Mutations in a minibinder against a TrkA family potassium uptake protein

An asparagine that offers both its side chain and its backbone for hydrogen bonding marks this site on the target, a bacterial TrkA family potassium uptake protein. Around it lie several arginines and a hydrophobic patch.

Target sequence: MKVIIVGVGRVGSCLANLLDREGHQVTVVDRDALALQRRLAPDFSGTKLVGNAMDQDVLERAEIRRADVLLTITEGDNRNIMIAQIAKVVFGVPKVMARIVDPLRAQAYRELGIDSIDQTTLVSEHMRRVVLGETACEFAGQREE

Starting minibinder, 69 residues: SPFNLLDFLFFIKKRKSKKAYKGHMKAIEMVDAEGPEKNNEEVARLLEKKFKENGFDDALKLFREFRAL

Structure prediction before any mutation:
């Protein structure tokens, strides 16, 4: 697949490294050149672009018209929403996902066709299941020392 | 009707205003910096405030025209 990842914080960089190792065409976009240098694996073979992905010229340089997936995982909900809407509506990217922390806004934009990633709910639900012992598919006792 | 960032972006592009587009991008980042948990109408209010406070006059003009529709 051709995948564009906007934002190489901890989640974005980890995902970029994983997809690159799996043989996908990965383009990462971040305003911070140092993050692109520091957070990607030394053997990362994808494309690194420094720029603001709200700028459509930056997205064109990322070859967004040929992308199968765009994920936008920056710190700002409004940035992520705008980038996701541009990707979906202007460029017609088949799969677009955005990190939206505010649950009311996430719901409103899902109703407008923007898939959202709610990291708080995902992490909280997983931790709740661990507390209650509901993750029975894990081999938790295997790590006893 | 809820404020939609993409609808305003299209309004700016119809008017072919690069200055308004740049002002809008900068104001979005300033609104994000004020923290999360905003509804769409609060985002619209904060955007107008940032346009005004920072002298993004092209963005402010188009935003007020857009909101009057």
């Amino acid at each position: 697949m051709k995948v564009i990842i906007v934002g190489v914080g901890r989640v974005g960089s980890c995902l970029a490294n994983l997809l690159d190792r799996e043989g996908h065409q990965v383009t990462v976009v971040d305003r911070d050149a140092l993050a692109l240098q520091r957070r990607l694996a030394p053997d990362f073979s994808g494309t690194k672009l420094v720029g603001n992905a709200m700028d459509q010229d930056v997205l064109e340089r990322a070859e967004i018209r040929r992308a199968d997936v765009l994920l936008t995982i920056t710190e700002g909900d409004n940035r992520n929403i705008m980038i996701a809407q541009i990707a979906k509506v202007v460029f017609g990217v088949p799969k677009v996902m955005a990190r939206i922390v505010d649950p009311l806004r996430a719901q409103a934009y899902r109703e407008l066709g923007i898939d959202s990633i709610d990291q708080t709910t995902l992490v909280s639900e997983h931790m709740r299941r661990v507390v209650l012992g509901e993750t029975a598919c894990e081999f938790a006792g295997q790590r006893e020392e | 009707s809820p404020f939609n960032l993409l609808d305003f972006l299209f309004f700016i592009k119809k008017r072919k205003s690069k200055k308004a587009y740049k002002g809008h991008m900068k104001a979005i980042e300033m609104v994000d910096a004020e923290g999360p948990e905003k509804n769409n109408e609060e985002v619209a209010r904060l955007l107008e405030k940032k346009f005004k406070e920072n002298g993004f006059d092209d963005a402010l003009k188009l935003f007020r025209e857009f909101r009057a529709l």

All structures here, and all gains, losses and neutral effects, are computed rather than measured.

The asparagine, target Asn78, initially hydrogen-bonds with Asp32 in binder helix 2. That helix also covers target Met54, while helix 1 lies against target Met82, Ile86, Val89 and Val90, and helix 3 reaches target Arg105. Mutated residues always belong to the binder.

(1) Aspartate in place of Lys38 is predicted to be tolerated. This loop lysine only grazes target Asp102 and Arg105. The aspartate sits near the like charge of Asp102, a cost possibly offset by new contacts, including those from binder Glu37 to target Asn78 and Arg105. The starting design remains the current lead.

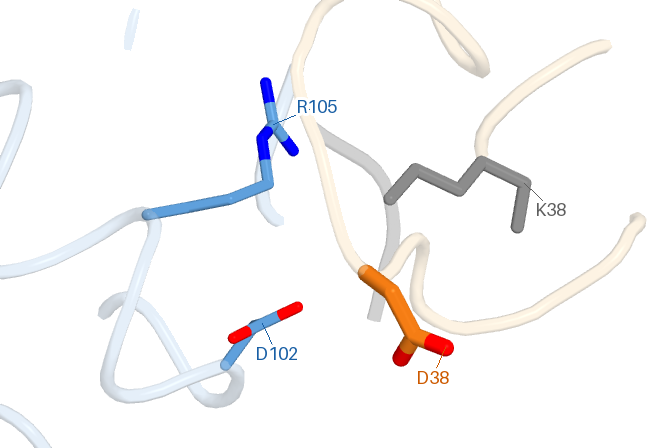
Aspartate (orange) in place of Lys38 (gray), with target Asp102 and Arg105 in blue. In every panel, a dashed line is a polar contact in that particular model; the text counts only contacts that most of the models share.

(2) Aspartate in place of Glu29, with glutamate in place of Asn40, is predicted to boost binding greatly. In helix 2, the shorter Asp29 keeps the salt bridge to target Arg31 and adds one to Arg79, giving up contacts with Asn52 and Met54. In helix 3, Glu40 turns a hydrogen bond to target Arg105 into a salt bridge, and both hydrogen-bonds to and rests against Tyr109. Binder Asp32 and Glu37 also gain polar contacts. Better pairing of acids with arginines probably contributes, though neither mutation can be credited alone. Both are carried forward in the current lead.

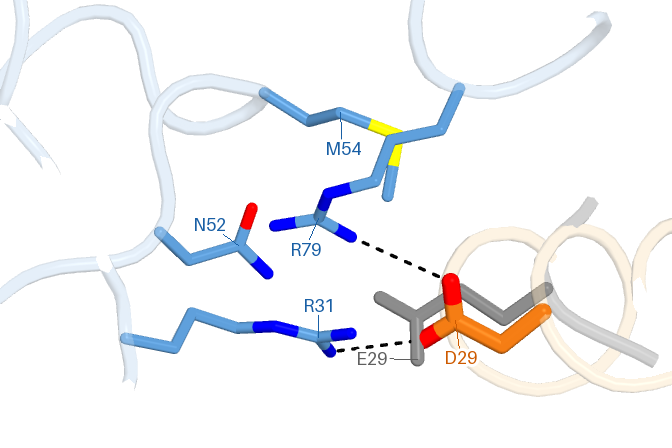
Aspartate in place of Glu29, with target Arg31, Asn52, Met54 and Arg79.

(3) Glutamine in place of Val31 is predicted to be very damaging. The valine, in helix 2, makes only marginal contact with target Asn78, yet the variant has no reliable placement on the target. The longer, polar side chain may disturb the binder's own packing.

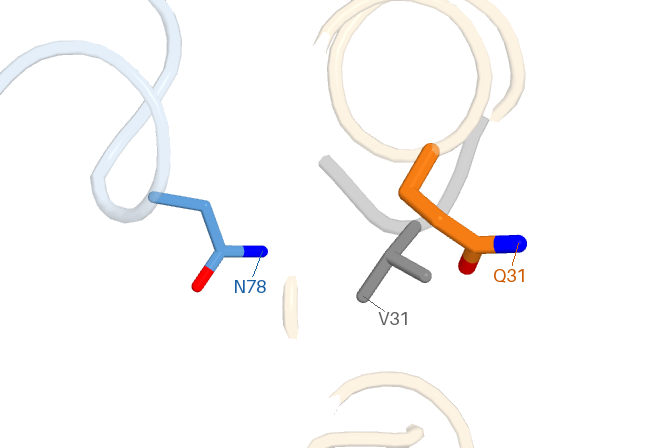
Glutamine in place of Val31, with target Asn78.

(4) With methionine in place of Leu6 and tyrosine in place of Lys38, the modelled interface deteriorates sharply. Leu6 in helix 1 lies against target Gln85, Ile86 and Val89, whereas methionine engages only Gln85. Tyr38 stays peripheral. Binder Asn4 and Leu5 gain contacts with target Tyr109, but Asn4 loses its hydrogen bond to target Gln85, and binder Val43 leaves target Asn78. Poorer coverage of the hydrophobic patch is a plausible cause, although the mutations are not separated.

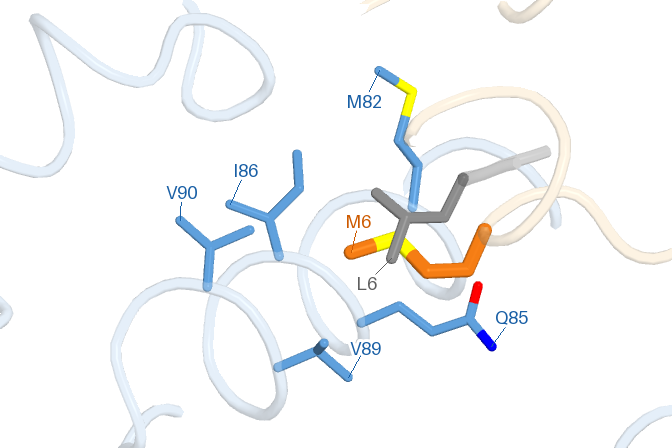
Methionine in place of Leu6, with target Met82, Gln85, Ile86, Val89 and Val90.

(5) Asparagine in place of Leu5, with lysine in place of Asp32, is predicted to diminish binding severely. In the current lead, Leu5 rests on target Asn78 and Met82, while Asp32 hydrogen-bonds to the Asn78 side chain and the backbone of target Asp77, Asn78 and Arg79. No dependable bound arrangement emerges for the variant. Lysine cannot accept hydrogen bonds as a carboxylate does, and asparagine removes hydrophobic surface, so either could be responsible.

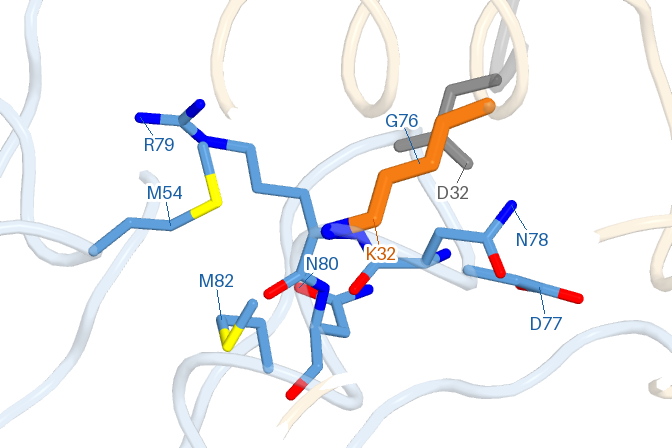
Lysine in place of Asp32, overlaid on the earlier design's pose, with target Gly76, Asp77, Asn78 and Arg79.

(6) Valine in place of Ile28 is predicted to be harmful. The isoleucine, in helix 2, sits against target Met54 and Asn78. Valine keeps both and adds Arg79, and binder Tyr21 gains a hydrogen bond to the Met54 backbone. These contacts do not explain the decline, though the smaller side chain may fill the space less well.

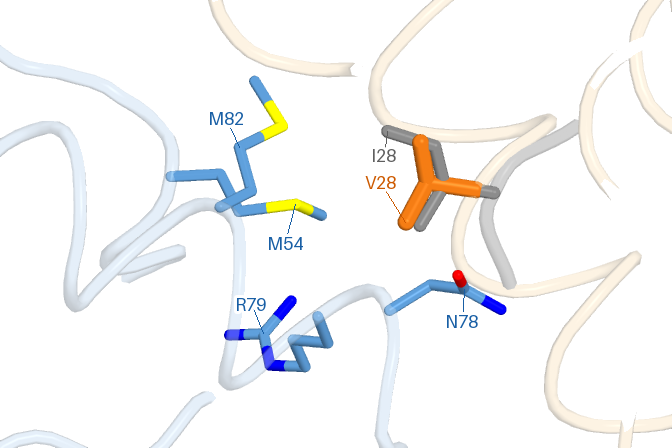
Valine in place of Ile28, with target Met54, Asn78, Arg79 and Met82.

(7) Tyrosine in place of Ile28 is predicted to be highly damaging. The binder can no longer be positioned with confidence, perhaps because the ring is too large for the space beside target Met54 and Asn78. Taken with the valine result, this suggests a narrow size preference.

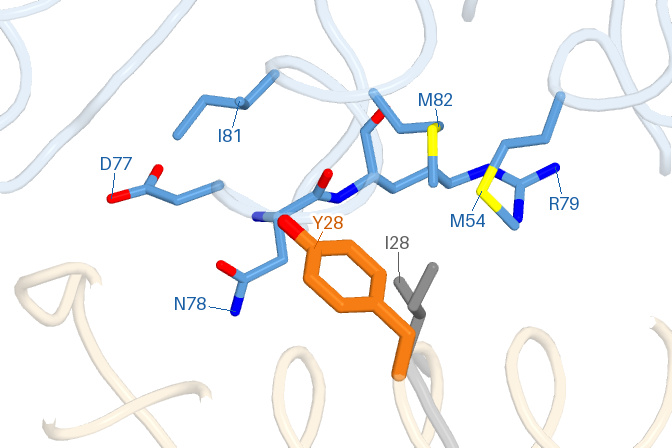
Tyrosine in place of Ile28, overlaid on the earlier design's pose, with target Met54, Asn78, Arg79 and Met82.

(8) Glutamate in place of Asn39 is predicted to diminish binding. The loop asparagine just brushes target Arg105, and glutamate finds no lasting partner. Binder Glu37 loses its links to target Asn78 and Arg105, and binder Asp32 its bond to target Asp77, although binder Tyr21 and Ile28 gain contacts. Another acid between Glu37 and Glu40 may unsettle the loop through repulsion.

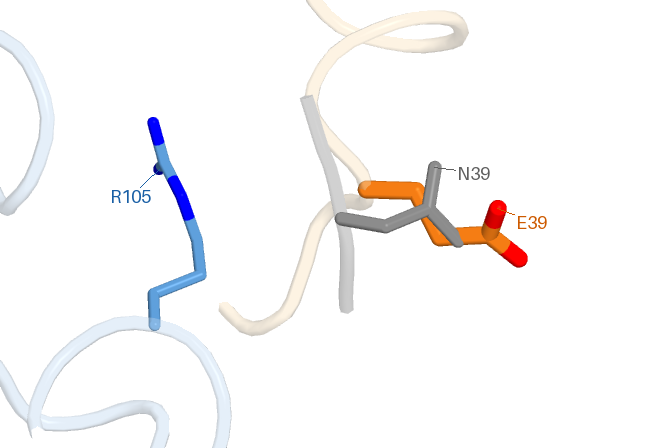
Glutamate in place of Asn39, with target Arg105.

(9) Proline in place of Leu5 and alanine in place of Val43 are together predicted to be harmless. Leu5 in helix 1 and Val43 in helix 3 both lean on target Asn78, and Leu5 also on Met82, whereas their replacements only skim the surface. That packing appears dispensable, and proline is often accommodated at the start of a helix. The current lead is unchanged.

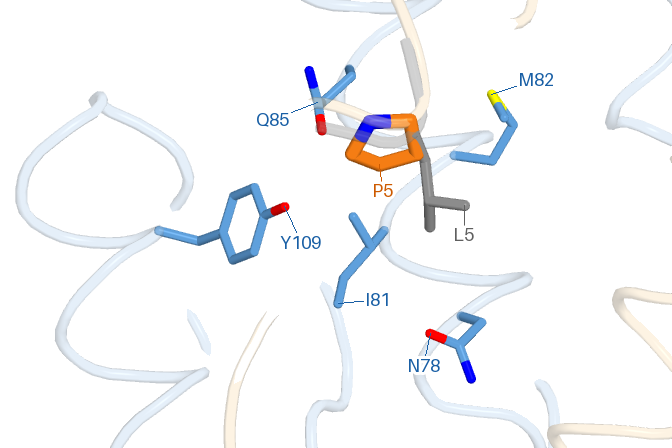
Proline in place of Leu5, with target Asn78, Ile81, Met82, Gln85 and Tyr109.

(10) With tryptophan in place of Pro36, the modelled interface deteriorates greatly. The proline lightly touches target Asp77 and Asp102, while tryptophan makes no persistent contact despite its size. Proline's rigidity may help shape the loop between helices 2 and 3.

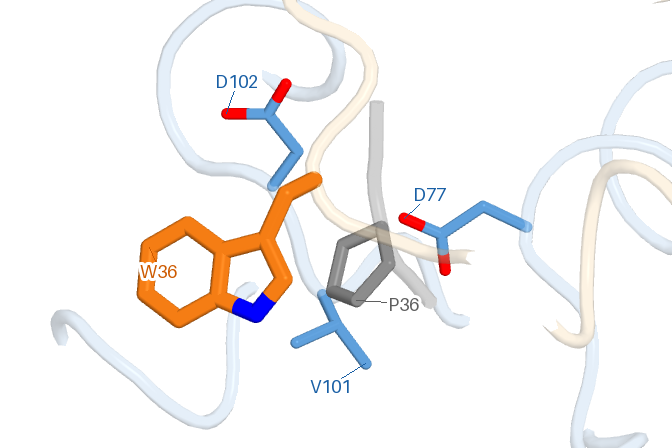
Tryptophan in place of Pro36, with target Asp77, Val101 and Asp102.

(11) Phenylalanine in place of Leu9, with histidine in place of Lys13, is predicted to be tolerated. Leu9 in helix 1 covers target Met82 and Ile86, and the aromatic ring extends this to Gln85, Val89 and Val90. Position 13 trades a faint contact with target Gln56 for faint ones with the two valines. Binder Leu6 and Phe10 lose their hold on those valines, so packing seems redistributed more than increased. Neither mutation is kept.

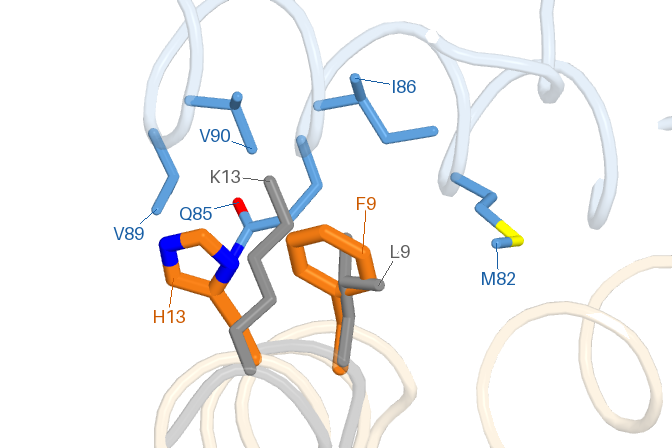
Phenylalanine in place of Leu9 and histidine in place of Lys13, with the old binder overlaid on the new pose beside target Met82, Gln85, Ile86, Val89 and Val90.

(12) Arginine in place of Ser1 is predicted to leave binding about the same. Neither residue at this end of the chain engages the target steadily, which probably accounts for the indifference. The serine stays.

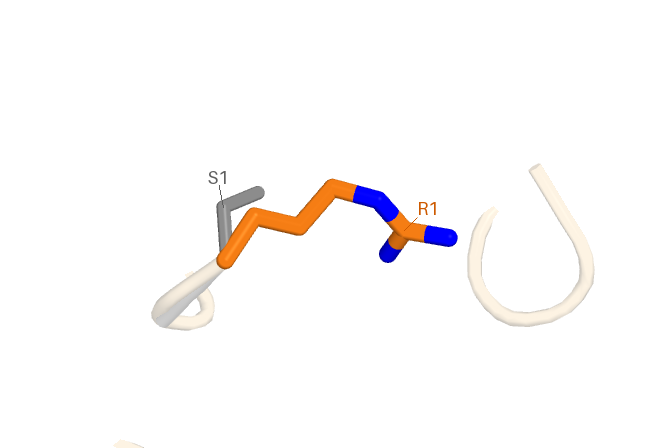
Arginine in place of Ser1, with no target residue near enough to be drawn.

(13) Histidine in place of both Met25 and Lys38 is predicted to be harmless. His25 in helix 2 preserves the contact with target Met54 and adds a hydrogen bond to Asp55. His38 forms a backbone hydrogen bond with target Asp102, which lysine scarcely reaches. Binder Asn4 loses its bond to target Gln85, and this, or the cost of stripping water from polar groups, may cancel the gains. The current lead stands.

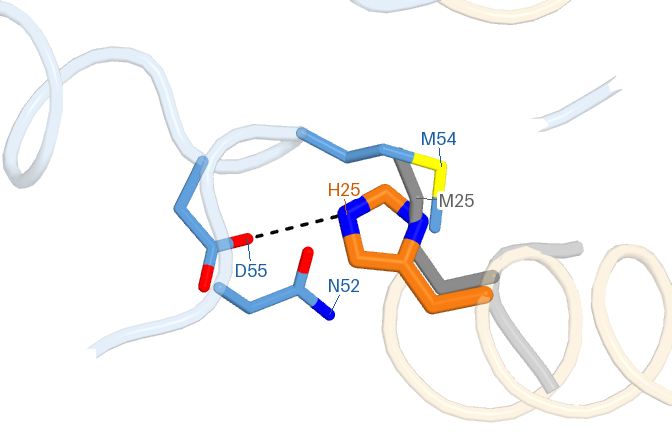
Histidine in place of Met25, with target Asn52, Met54 and Asp55.

(14) Leucine in place of Phe63 is predicted to be very harmful. Neither residue, in helix 4, has a stable contact with the target. Binder Lys13 gains a hydrogen bond to target Gln56 while binder Asn4 loses one to target Gln85, an exchange that hardly explains so large an effect. The ring may instead support the binder's core.

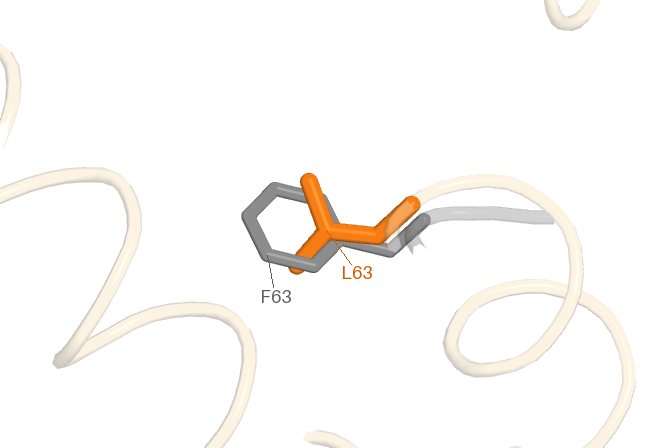
Leucine in place of Phe63, with no target residue near enough to be drawn.

(15) Threonine in place of Glu37 is predicted to be advantageous. The loop glutamate hydrogen-bonds to target Asn78 and forms a salt bridge with Arg105, whereas threonine hydrogen-bonds to both. Binder Asp32 loses its bond to the backbone of target Asp77. The shorter, neutral side chain may cost less to hold in position, while binder Glu40 still supplies a countercharge for Arg105. This variant becomes the current lead.

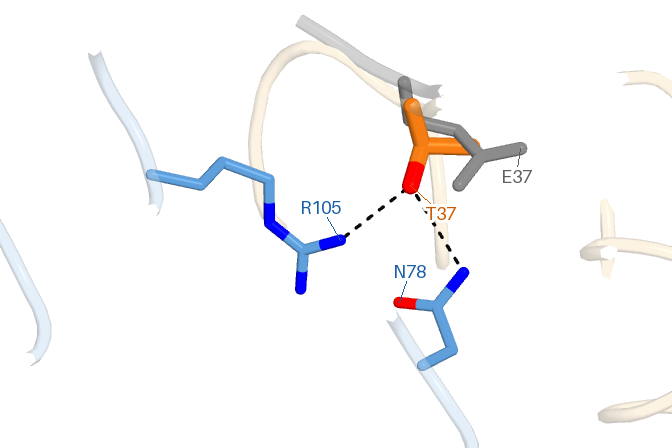
Threonine in place of Glu37, with target Asn78 and Arg105.

(16) Valine in place of Ile28, now alongside Thr37, is predicted to diminish binding. Here isoleucine reaches target Met54, Asn78 and Arg79, and valine drops Arg79, with mixed gains and losses elsewhere. Since valine gains that same contact in variant 6 and also fares worse, reduced bulk is the more consistent inference. Isoleucine is retained.

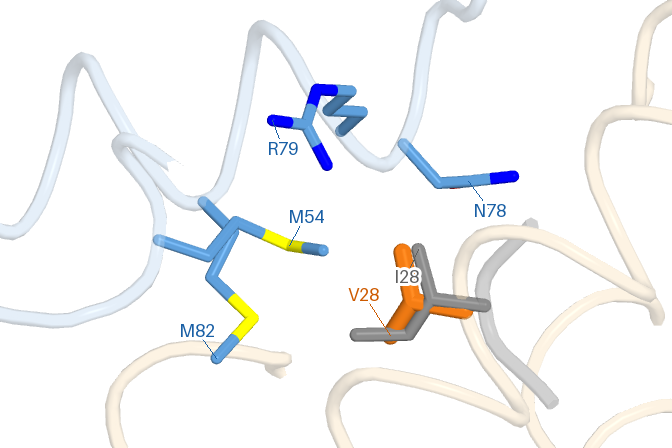
Valine in place of Ile28, with target Met54, Asn78, Arg79 and Met82.

The best design overall is variant 15, which carries Asp29, Thr37 and Glu40 and is predicted to bind far better than the starting design.

Final sequence: SPFNLLDFLFFIKKRKSKKAYKGHMKAIDMVDAEGPTKNEEEVARLLEKKFKENGFDDALKLFREFRAL

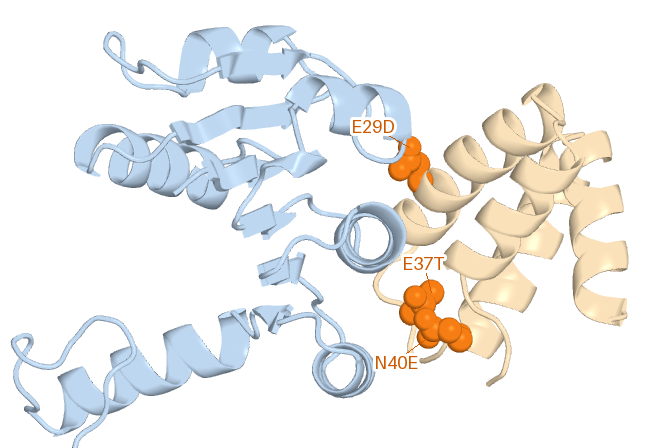
The final complex, with the target pale blue, the binder pale orange and the side chains that differ from the start as orange spheres.

The predictions favor a binder that surrounds target Asn78 with hydrogen bonds, from aspartate at 32 and threonine at 37. They also favor acids that meet the arginines directly: aspartate at 29 for target Arg31 and Arg79, together with glutamate at 40 for target Arg105 and nearby Tyr109. Isoleucine is preferred at 28, and hydrophobic side chains at 6, 9 and 10 cover the target patch from Met82 to Val90. Positions 1, 5, 9, 13, 25, 38 and 43 accept some substitutions. The predictions weigh against a smaller or much larger residue at 28, an extra acid at 39, and the pairings of Asn5 with Lys32 and Met6 with Tyr38. They also favor keeping binder Val31, Pro36 and Phe63, which touch the target little or not at all but may hold the binding surface in shape.